Engineer: The target is a thioredoxin-dependent peroxiredoxin from Thermoprotei, possibly a single domain of it: MQCVEEGSLAPDFELADQDGKIFRLSSMRGKYVVLYFYPKAMTRGCTIEAIEFRDSYQKILSLGAVVVGVSKDSIDSIKKFSQKYGLPFTLLSDPEGVVIKQYCVQGPFGLARRVTFLIDDKGIVRKKWNKVNPLGHAMEVIKEIEALRGG

The starting design is a 93-residue minibinder: GIERVRRRLIELFERARDEGIPRRAMLEIVRLLKELLRLKGEPDQEIKNLIDLLEFYIKNPDHKDLEENPDTGEKYIPLNEEAVRKLKDIVRQ

Predicted complex (target, then binder):
Amino acid sequence: MQCVEEGSLAPDFELADQDGKIFRLSSMRGKYVVLYFYPKAMTRGCTIEAIEFRDSYQKILSLGAVVVGVSKDSIDSIKKFSQKYGLPFTLLSDPEGVVIKQYCVQGPFGLARRVTFLIDDKGIVRKKWNKVNPLGHAMEVIKEIEALRGG
Amino acid sequence: GIERVRRRLIELFERARDEGIPRRAMLEIVRLLKELLRLKGEPDQEIKNLIDLLEFYIKNPDHKDLEENPDTGEKYIPLNEEAVRKLKDIVRQ
Repeated sequence: MQCVEEGSLAPDFELADQDGKIFRLSSMRGKYVVLYFYPKAMTRGCTIEAIEFRDSYQKILSLGAVVVGVSKDSIDSIKKFSQKYGLPFTLLSDPEGVVIKQYCVQGPFGLARRVTFLIDDKGIVRKKWNKVNPLGHAMEVIKEIEALRGG
Repeated sequence: GIERVRRRLIELFERARDEGIPRRAMLEIVRLLKELLRLKGEPDQEIKNLIDLLEFYIKNPDHKDLEENPDTGEKYIPLNEEAVRKLKDIVRQ
């Protein structure tokens, strides 16, 4: 069994975003990707996490990174979530749990656990946060990107 | 103490294997999970995530993730064996 770990190439995938457009991970080469998995749109922890990424998003973009969130929610659900909280980044719908399973982040009820992967501009996983606390997580991620890009 | 709360949670998850988790069980599980956090005396994000999820379904009883017992009309979270195992693991940590 091979789960996604630090130092490995992040498995490629395609999922629809909140607007129904297909996202492919391998198309993001040249940028860092903050790929975060979360259990369920509109729940307390997931809302805190998304808002903190929203509020930090200009800084994340300035570091050459993008945020991509994945959950088992439907396209309609992630669209409502994005619209309600003004989320400027990509949310992806994995209703069959295929990517969630591929990344070994499946939790109870088949929903994703709260796990974040920082993927560099060559597609390599540089950091995995396996038990994310949503409070303060966006700053953790920024700190890690800064360390990797400039030391 | 803490072991009695864990044992009760495990019992509730095991009963839920056959019937799912109806709203009244969601309420009891949330109460016990909050007590478990208090007794542990340290953060446990997996328990917090589970509380958040159950409270979401408690507040949203018509959500499409919930199934309905056709004989009684009662809404419930459906479970399978893997879900029961994962729920037990969360509370045993």

How does it sit?

Analyst: Every structure and outcome here is a computed prediction, with no assay behind it. The binder docks mainly through helices 3 and 4. Its Ile21, Leu50, Leu53, Ile77, Leu79 and Leu87 gather around Phe109, in a target loop, while its Lys86 and Ile90 lie against neighboring Pro108. Along a more polar stretch, binder Asp52 and Glu55 form salt bridges with target Arg44, binder Asp65 pairs with target Lys40, and binder Asn49 hydrogen-bonds to target Arg114.

Engineer: Take K64E+E82P+L87G. Loop residue Lys64 grazes target Ser74 and Ser77. In helix 4, Glu82 brushes target Gln106, and Leu87 rests on target Pro108 and Phe109. Is binding up, down or flat?

Analyst: Predicted to be far down, with no reliable pose to inspect. Glycine removes a hydrophobic side chain, and both it and proline can destabilize a helix, but the mutations can't be judged separately. The starting design remains the incumbent, the best so far.

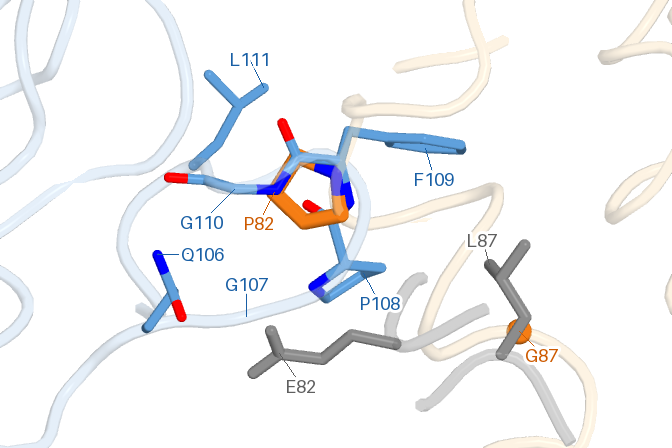
L87G and E82P, laid onto the earlier pose near target Gln106, Pro108 and Phe109, with old side chains gray, new ones orange and target residues blue. In every panel, a dashed line is a polar contact in that particular model; some don't hold up in repeat predictions, and the text doesn't count them.

Engineer: In L50T+H63Q+L79Y, Leu50 of helix 3 and loop residue Leu79 start against target Phe109, and loop residue His63 hardly reaches target Lys40. Does the binder hold on more or less avidly?

Analyst: Apparently neither; modelled binding looks unchanged, so the incumbent stays. Thr50 keeps its contact, Gln63 hydrogen-bonds to Lys40, and Tyr79 has no steady partner. Binder Leu54 now meets Phe109, so gains and losses may cancel.

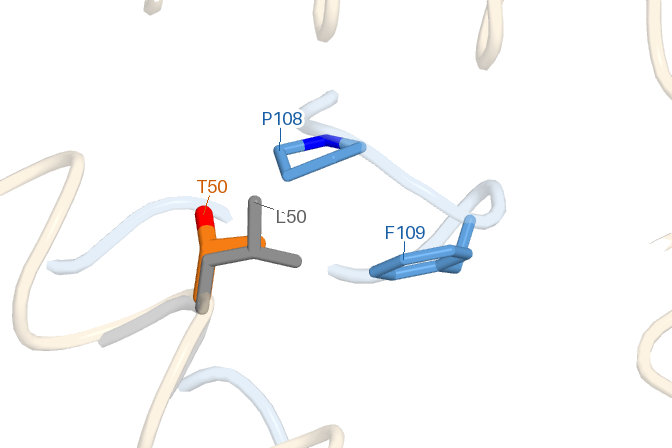
L50T beside target Pro108 and Phe109.

Engineer: I21V shortens a loop residue touching target Phe109. Is it fair to say this design outperforms the incumbent?

Analyst: No, predicted performance is on par, and it isn't kept. Val21 loses steady contact with the target, which suggests this is a dispensable edge of the cluster.

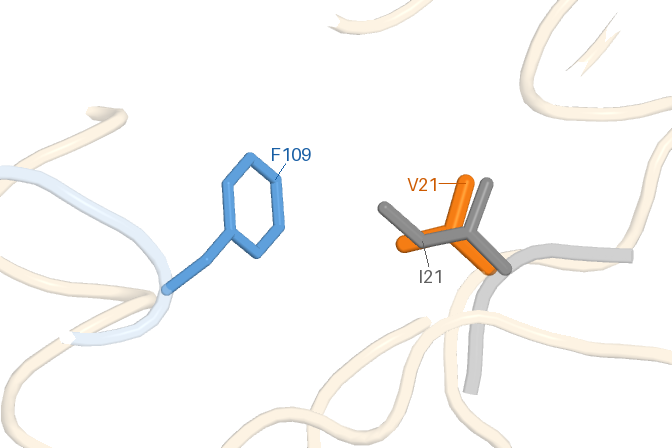
I21V near target Phe109.

Engineer: What about Q45I+D65W+I77M? Gln45 in helix 3 lies on target Val132 and Asn133. In the loops, Asp65 pairs with target Lys40 and Ile77 touches target Phe109. Is binding preserved?

Analyst: No, it's predicted to fall sharply, and the mutations are dropped. The binder docks differently. Ile45 has no stable contact, Met77 meets target Pro108 and Phe109, and Trp65 lies on target Gly107, Pro108 and Arg113, hydrogen-bonding to the Gln106 backbone. Trading a charged partner for a bulky ring may help shift the pose, though nothing isolates that mutation.

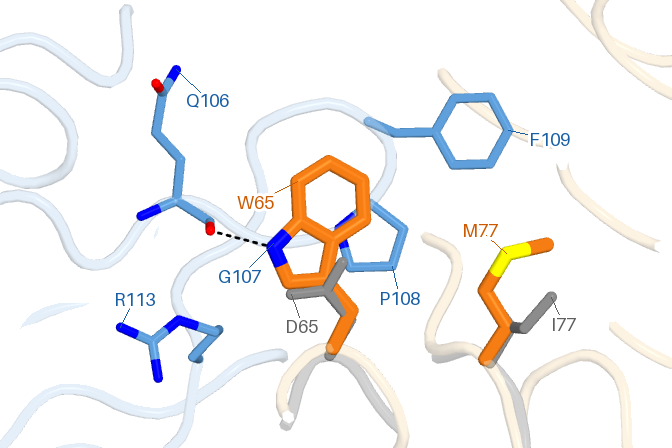
D65W and I77M near target Gln106, Pro108, Phe109 and Arg113, with the old binder laid onto the new pose.

Engineer: Consider L53F+F56Y+K86L. In helix 3, Leu53 touches target Lys40, Phe109 and Leu111, and Phe56 covers target Lys40, Met42 and Thr43. In helix 4, Lys86 hydrogen-bonds to the backbone of target Gln106 and lies along Gly107 and Pro108. A gain or a loss?

Analyst: A large predicted loss, so the incumbent holds. No dependable pose emerges. Phenylalanine may crowd a central site, and leucine can't make lysine's side-chain hydrogen bond, but both explanations are guesses.

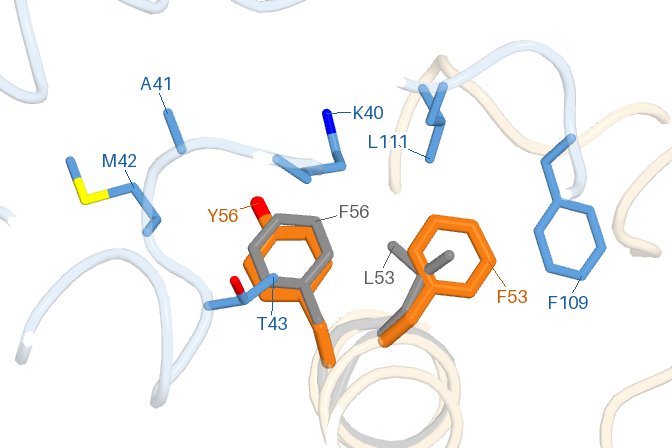
L53F and F56Y with target Lys40, Met42, Thr43, Phe109 and Leu111.

Engineer: N49D changes the helix 3 asparagine that hydrogen-bonds to target Arg114. Should I worry about binding?

Analyst: No, it's expected to improve greatly, and this becomes the incumbent. Asp49 forms a salt bridge with Arg114 and sits against target Pro39. Aspartate is nearly asparagine's shape, so it probably adds charge attraction without needing more room. The gain comes despite lost contacts between binder Gln45, Phe56 and Tyr57 and target Asn133, Met42 and Lys40, respectively.

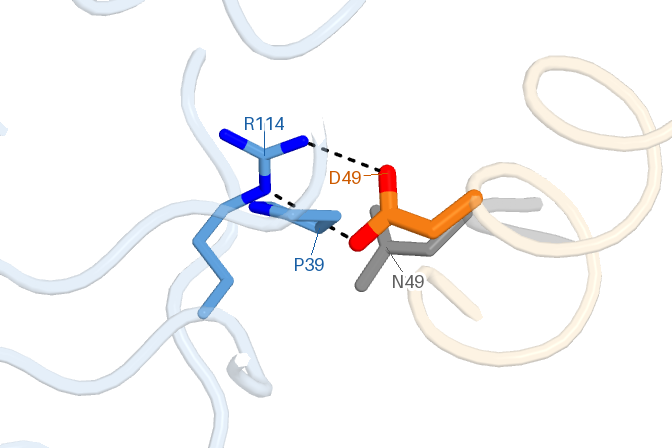
N49D with target Pro39 and Arg114.

Engineer: On that background comes Q45E+F56Q+I90K. Gln45 now rests on target Pro134, Phe56 on target Lys40 and Thr43, and Ile90, in helix 4, on target Pro108. Up, down or flat?

Analyst: Steeply down in the prediction, so none is kept. The pose changes, and none of the new residues holds a steady contact. Making two hydrophobic side chains polar plausibly removes useful packing, though Glu45 could contribute too.

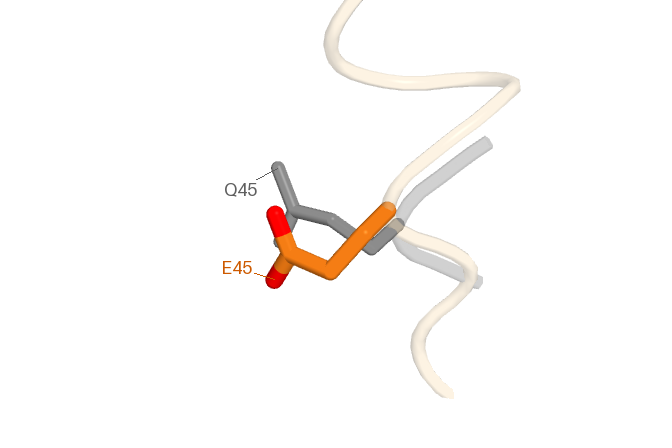
Q45E, with the old binder laid onto the new pose and no target residue close enough to draw.

Engineer: In Q45W+K59W+H63W, Gln45 again starts on target Pro134, Lys59 in helix 3 has no regular partner, and His63 skims target Lys40. More avid or less?

Analyst: Neither, by the prediction, and the incumbent stays. Trp45 spreads over target Gly45, Ile48, Asn133 and Pro134 and hydrogen-bonds to Asn133, while the other tryptophans add next to nothing. Elsewhere, binder Glu46, Leu53 and Leu54 pick up contacts, but binder Phe56 leaves target Thr43 and the bridge from binder Asp65 to target Lys40 goes. Those losses may offset the added surface.

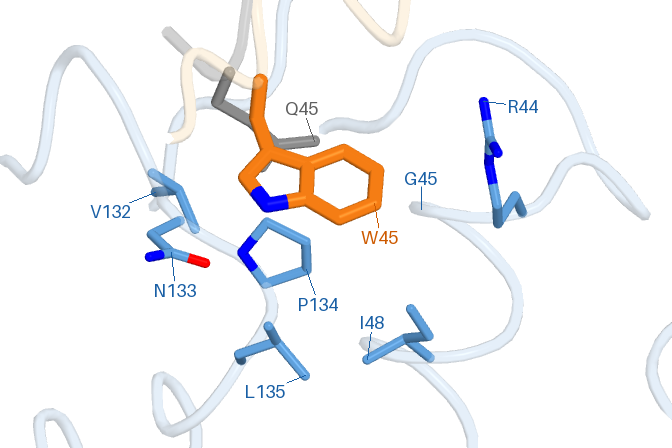
Q45W among target Gly45, Ile48, Asn133 and Pro134.

Engineer: Take D49K+Y57F+L87A. Asp49 touches target Pro39 and pairs with Arg114, Tyr57 in helix 3 only grazes target Lys40 and Leu111, and Leu87 sits on target Pro108 and Phe109. Does this outperform the incumbent?

Analyst: No, it's predicted to underperform badly and is set aside. In an altered pose, Phe57 meets Pro108, while Lys49 and Ala87 lose hold of the target. Arg114 would likely repel lysine, and alanine gives up most of leucine's packing surface; either could matter.

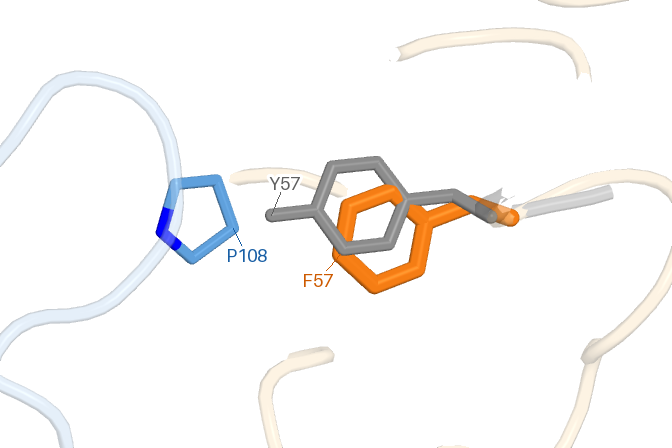
Y57F near target Pro108, with the old binder laid onto the new pose.

Engineer: With I21T+D49E+L53I, Ile21 starts on target Phe109, Asp49 on target Pro39 and Arg114, and Leu53 on target Lys40, Phe109 and Leu111. Is binding preserved?

Analyst: No, computed binding is much reduced, so the incumbent stands. Glu49 keeps the salt bridge but leaves Pro39, Ile53 leaves Lys40, and Thr21 has no steady contact. Binder Leu50 shifts from Phe109 to target Pro108, binder Lys86 comes off Pro108, and binder Leu54 reaches Phe109. Glutamate's extra length may disturb the fit, though it isn't tested alone.

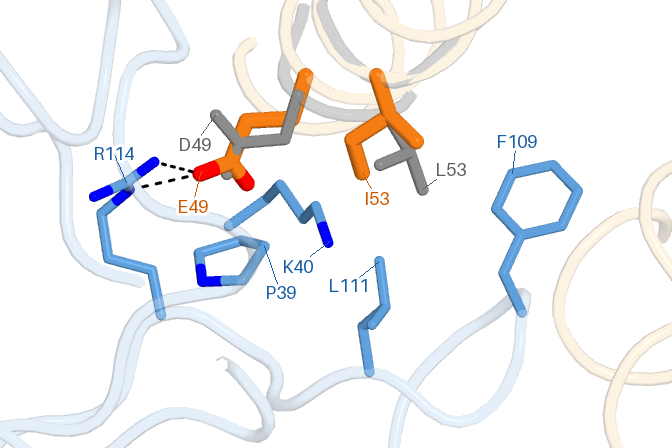
L53I and D49E with target Pro39, Lys40, Phe109, Leu111 and Arg114.

Engineer: In L53F+E55W+K86N, Leu53 has those same partners, Glu55 in helix 3 pairs with target Arg44, and Lys86 runs along target Gln106 to Pro108, hydrogen-bonding to the backbone. Gain or loss?

Analyst: A heavy loss in the model, and it is discarded. Phe53 keeps Phe109 and Leu111 but not Lys40, Trp55 gives up the salt bridge, and Asn86 hydrogen-bonds to the backbone of target Gly107 instead. Binder Phe56 also loses target Thr43, and binder Asp65 its bridge to Lys40. Both designs with Phe53 fare poorly, which hints at crowding, but both also replace Lys86.

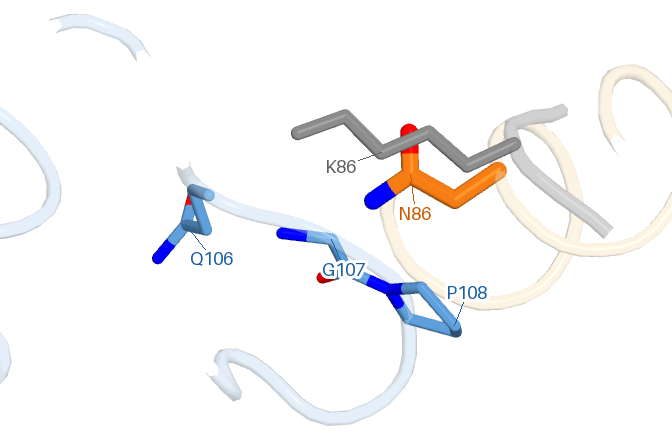
K86N beside target Gln106, Gly107 and Pro108.

Engineer: A83P changes a helix 4 alanine that just brushes target Pro108 and Phe109. Any cause for concern?

Analyst: Yes, binding is predicted to worsen, so Ala83 stays. Pro83 still grazes Phe109, and the small contact change explains little. Proline lacks the backbone hydrogen a helix uses for bonding, so it may distort the helix carrying binder Lys86, Leu87 and Ile90.

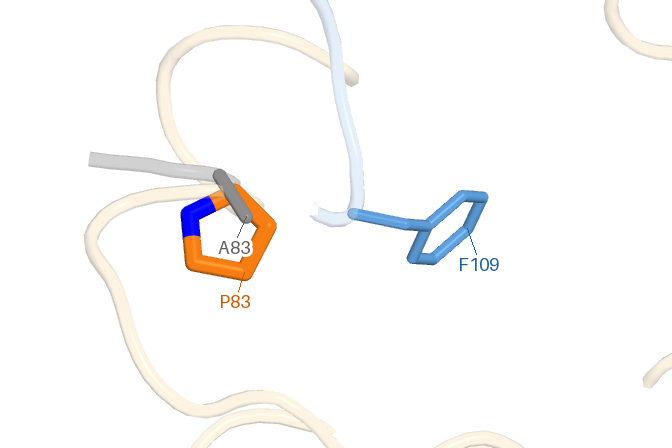
A83P next to target Phe109.

Engineer: L50I swaps a leucine resting on target Phe109 for its isomer. Up, down or flat?

Analyst: Flat, as predicted binding goes, and it isn't adopted. Ile50 only skims Phe109, while binder Tyr57 regains target Lys40. Together with the earlier threonine design, this suggests position 50 is fairly tolerant.

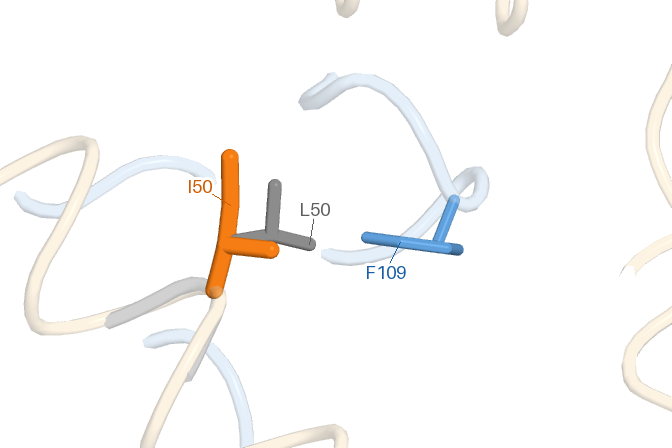
L50I next to target Phe109.

Engineer: For Q45P+L53I+A83T, Gln45 starts on target Pro134, Leu53 on target Lys40, Phe109 and Leu111, and Ala83 just at the edge of target Pro108 and Phe109. More or less avid?

Analyst: More avid, the prediction says, and this becomes the incumbent. Pro45 rests on target Val132 and Asn133, and Ile53 trades Lys40 for target Pro39. Thr83 settles against Pro108 and Phe109 and hydrogen-bonds to the Phe109 backbone. Binder Glu46 reaches target Lys131, and binder Leu54 reaches Phe109. Threonine's methyl and hydroxyl seem suited to a hydrophobic spot with exposed backbone, but no mutation can take sole credit. Ile53 also appears in a much poorer design, so its company seems to matter.

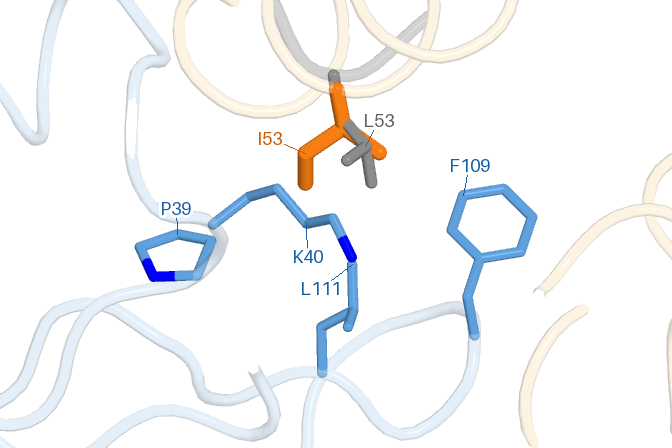
L53I with target Pro39, Lys40, Phe109 and Leu111.

Engineer: P45V replaces that proline on target Val132 and Asn133. Does it outperform the incumbent?

Analyst: No, they're on par in the prediction, so Pro45 stays. Val45 touches target Lys131 and Asn133, suggesting that proline's ring isn't essential here.

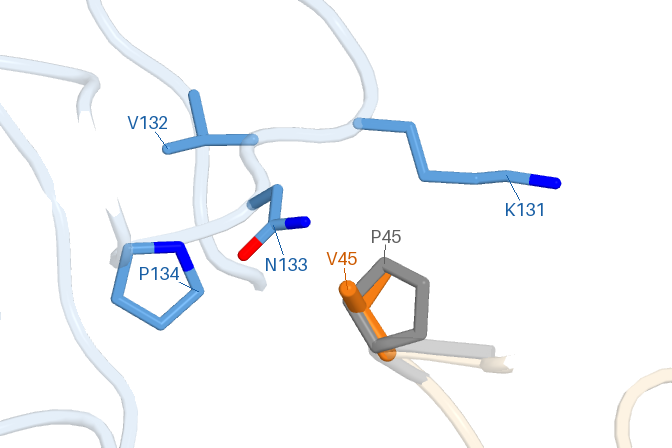
P45V beside target Lys131, Val132, Asn133 and Pro134.

Engineer: Which design is best overall?

Analyst: The one carrying Q45P+N49D+L53I+A83T. It has a confidently modelled interface and is predicted to bind far better than the start: GIERVRRRLIELFERARDEGIPRRAMLEIVRLLKELLRLKGEPDPEIKDLIDILEFYIKNPDHKDLEENPDTGEKYIPLNEETVRKLKDIVRQ

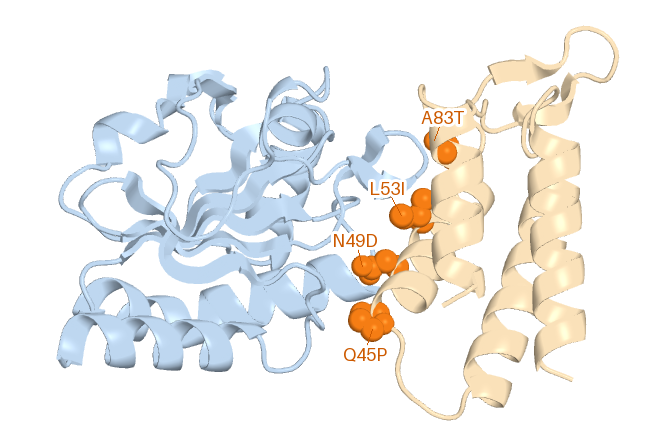
The final complex, with the target pale blue, the binder pale orange and side chains that differ from the start as orange spheres.

Engineer: So what does this target want from a binder?

Analyst: The predictions favor acids facing its basic residues, most clearly aspartate at binder position 49 against target Arg114. Designs with glutamate or lysine there do much worse, though they carry other mutations. The best design also pairs its Asp52 and Glu55 with target Arg44, its Asp65 with target Lys40, and its Glu46 with target Lys131.

They also favor hydrophobic cover around target Pro108 and Phe109, with leucine or isoleucine at binder position 53, plus Leu87 and Ile90, and binder Phe56 over target Lys40 and Thr43. Binder Thr83 and Lys86 add hydrogen bonds to the target backbone. The evidence for these comes from contacts and combined mutations. Binder positions 21, 45 and 50 allow some variation.

The predictions argue against proline at binder position 83 and, less firmly, against an aromatic at 53, a tiny residue at 87, or polar replacements at 56 and 90. Adding tryptophans around the rim brings no predicted benefit.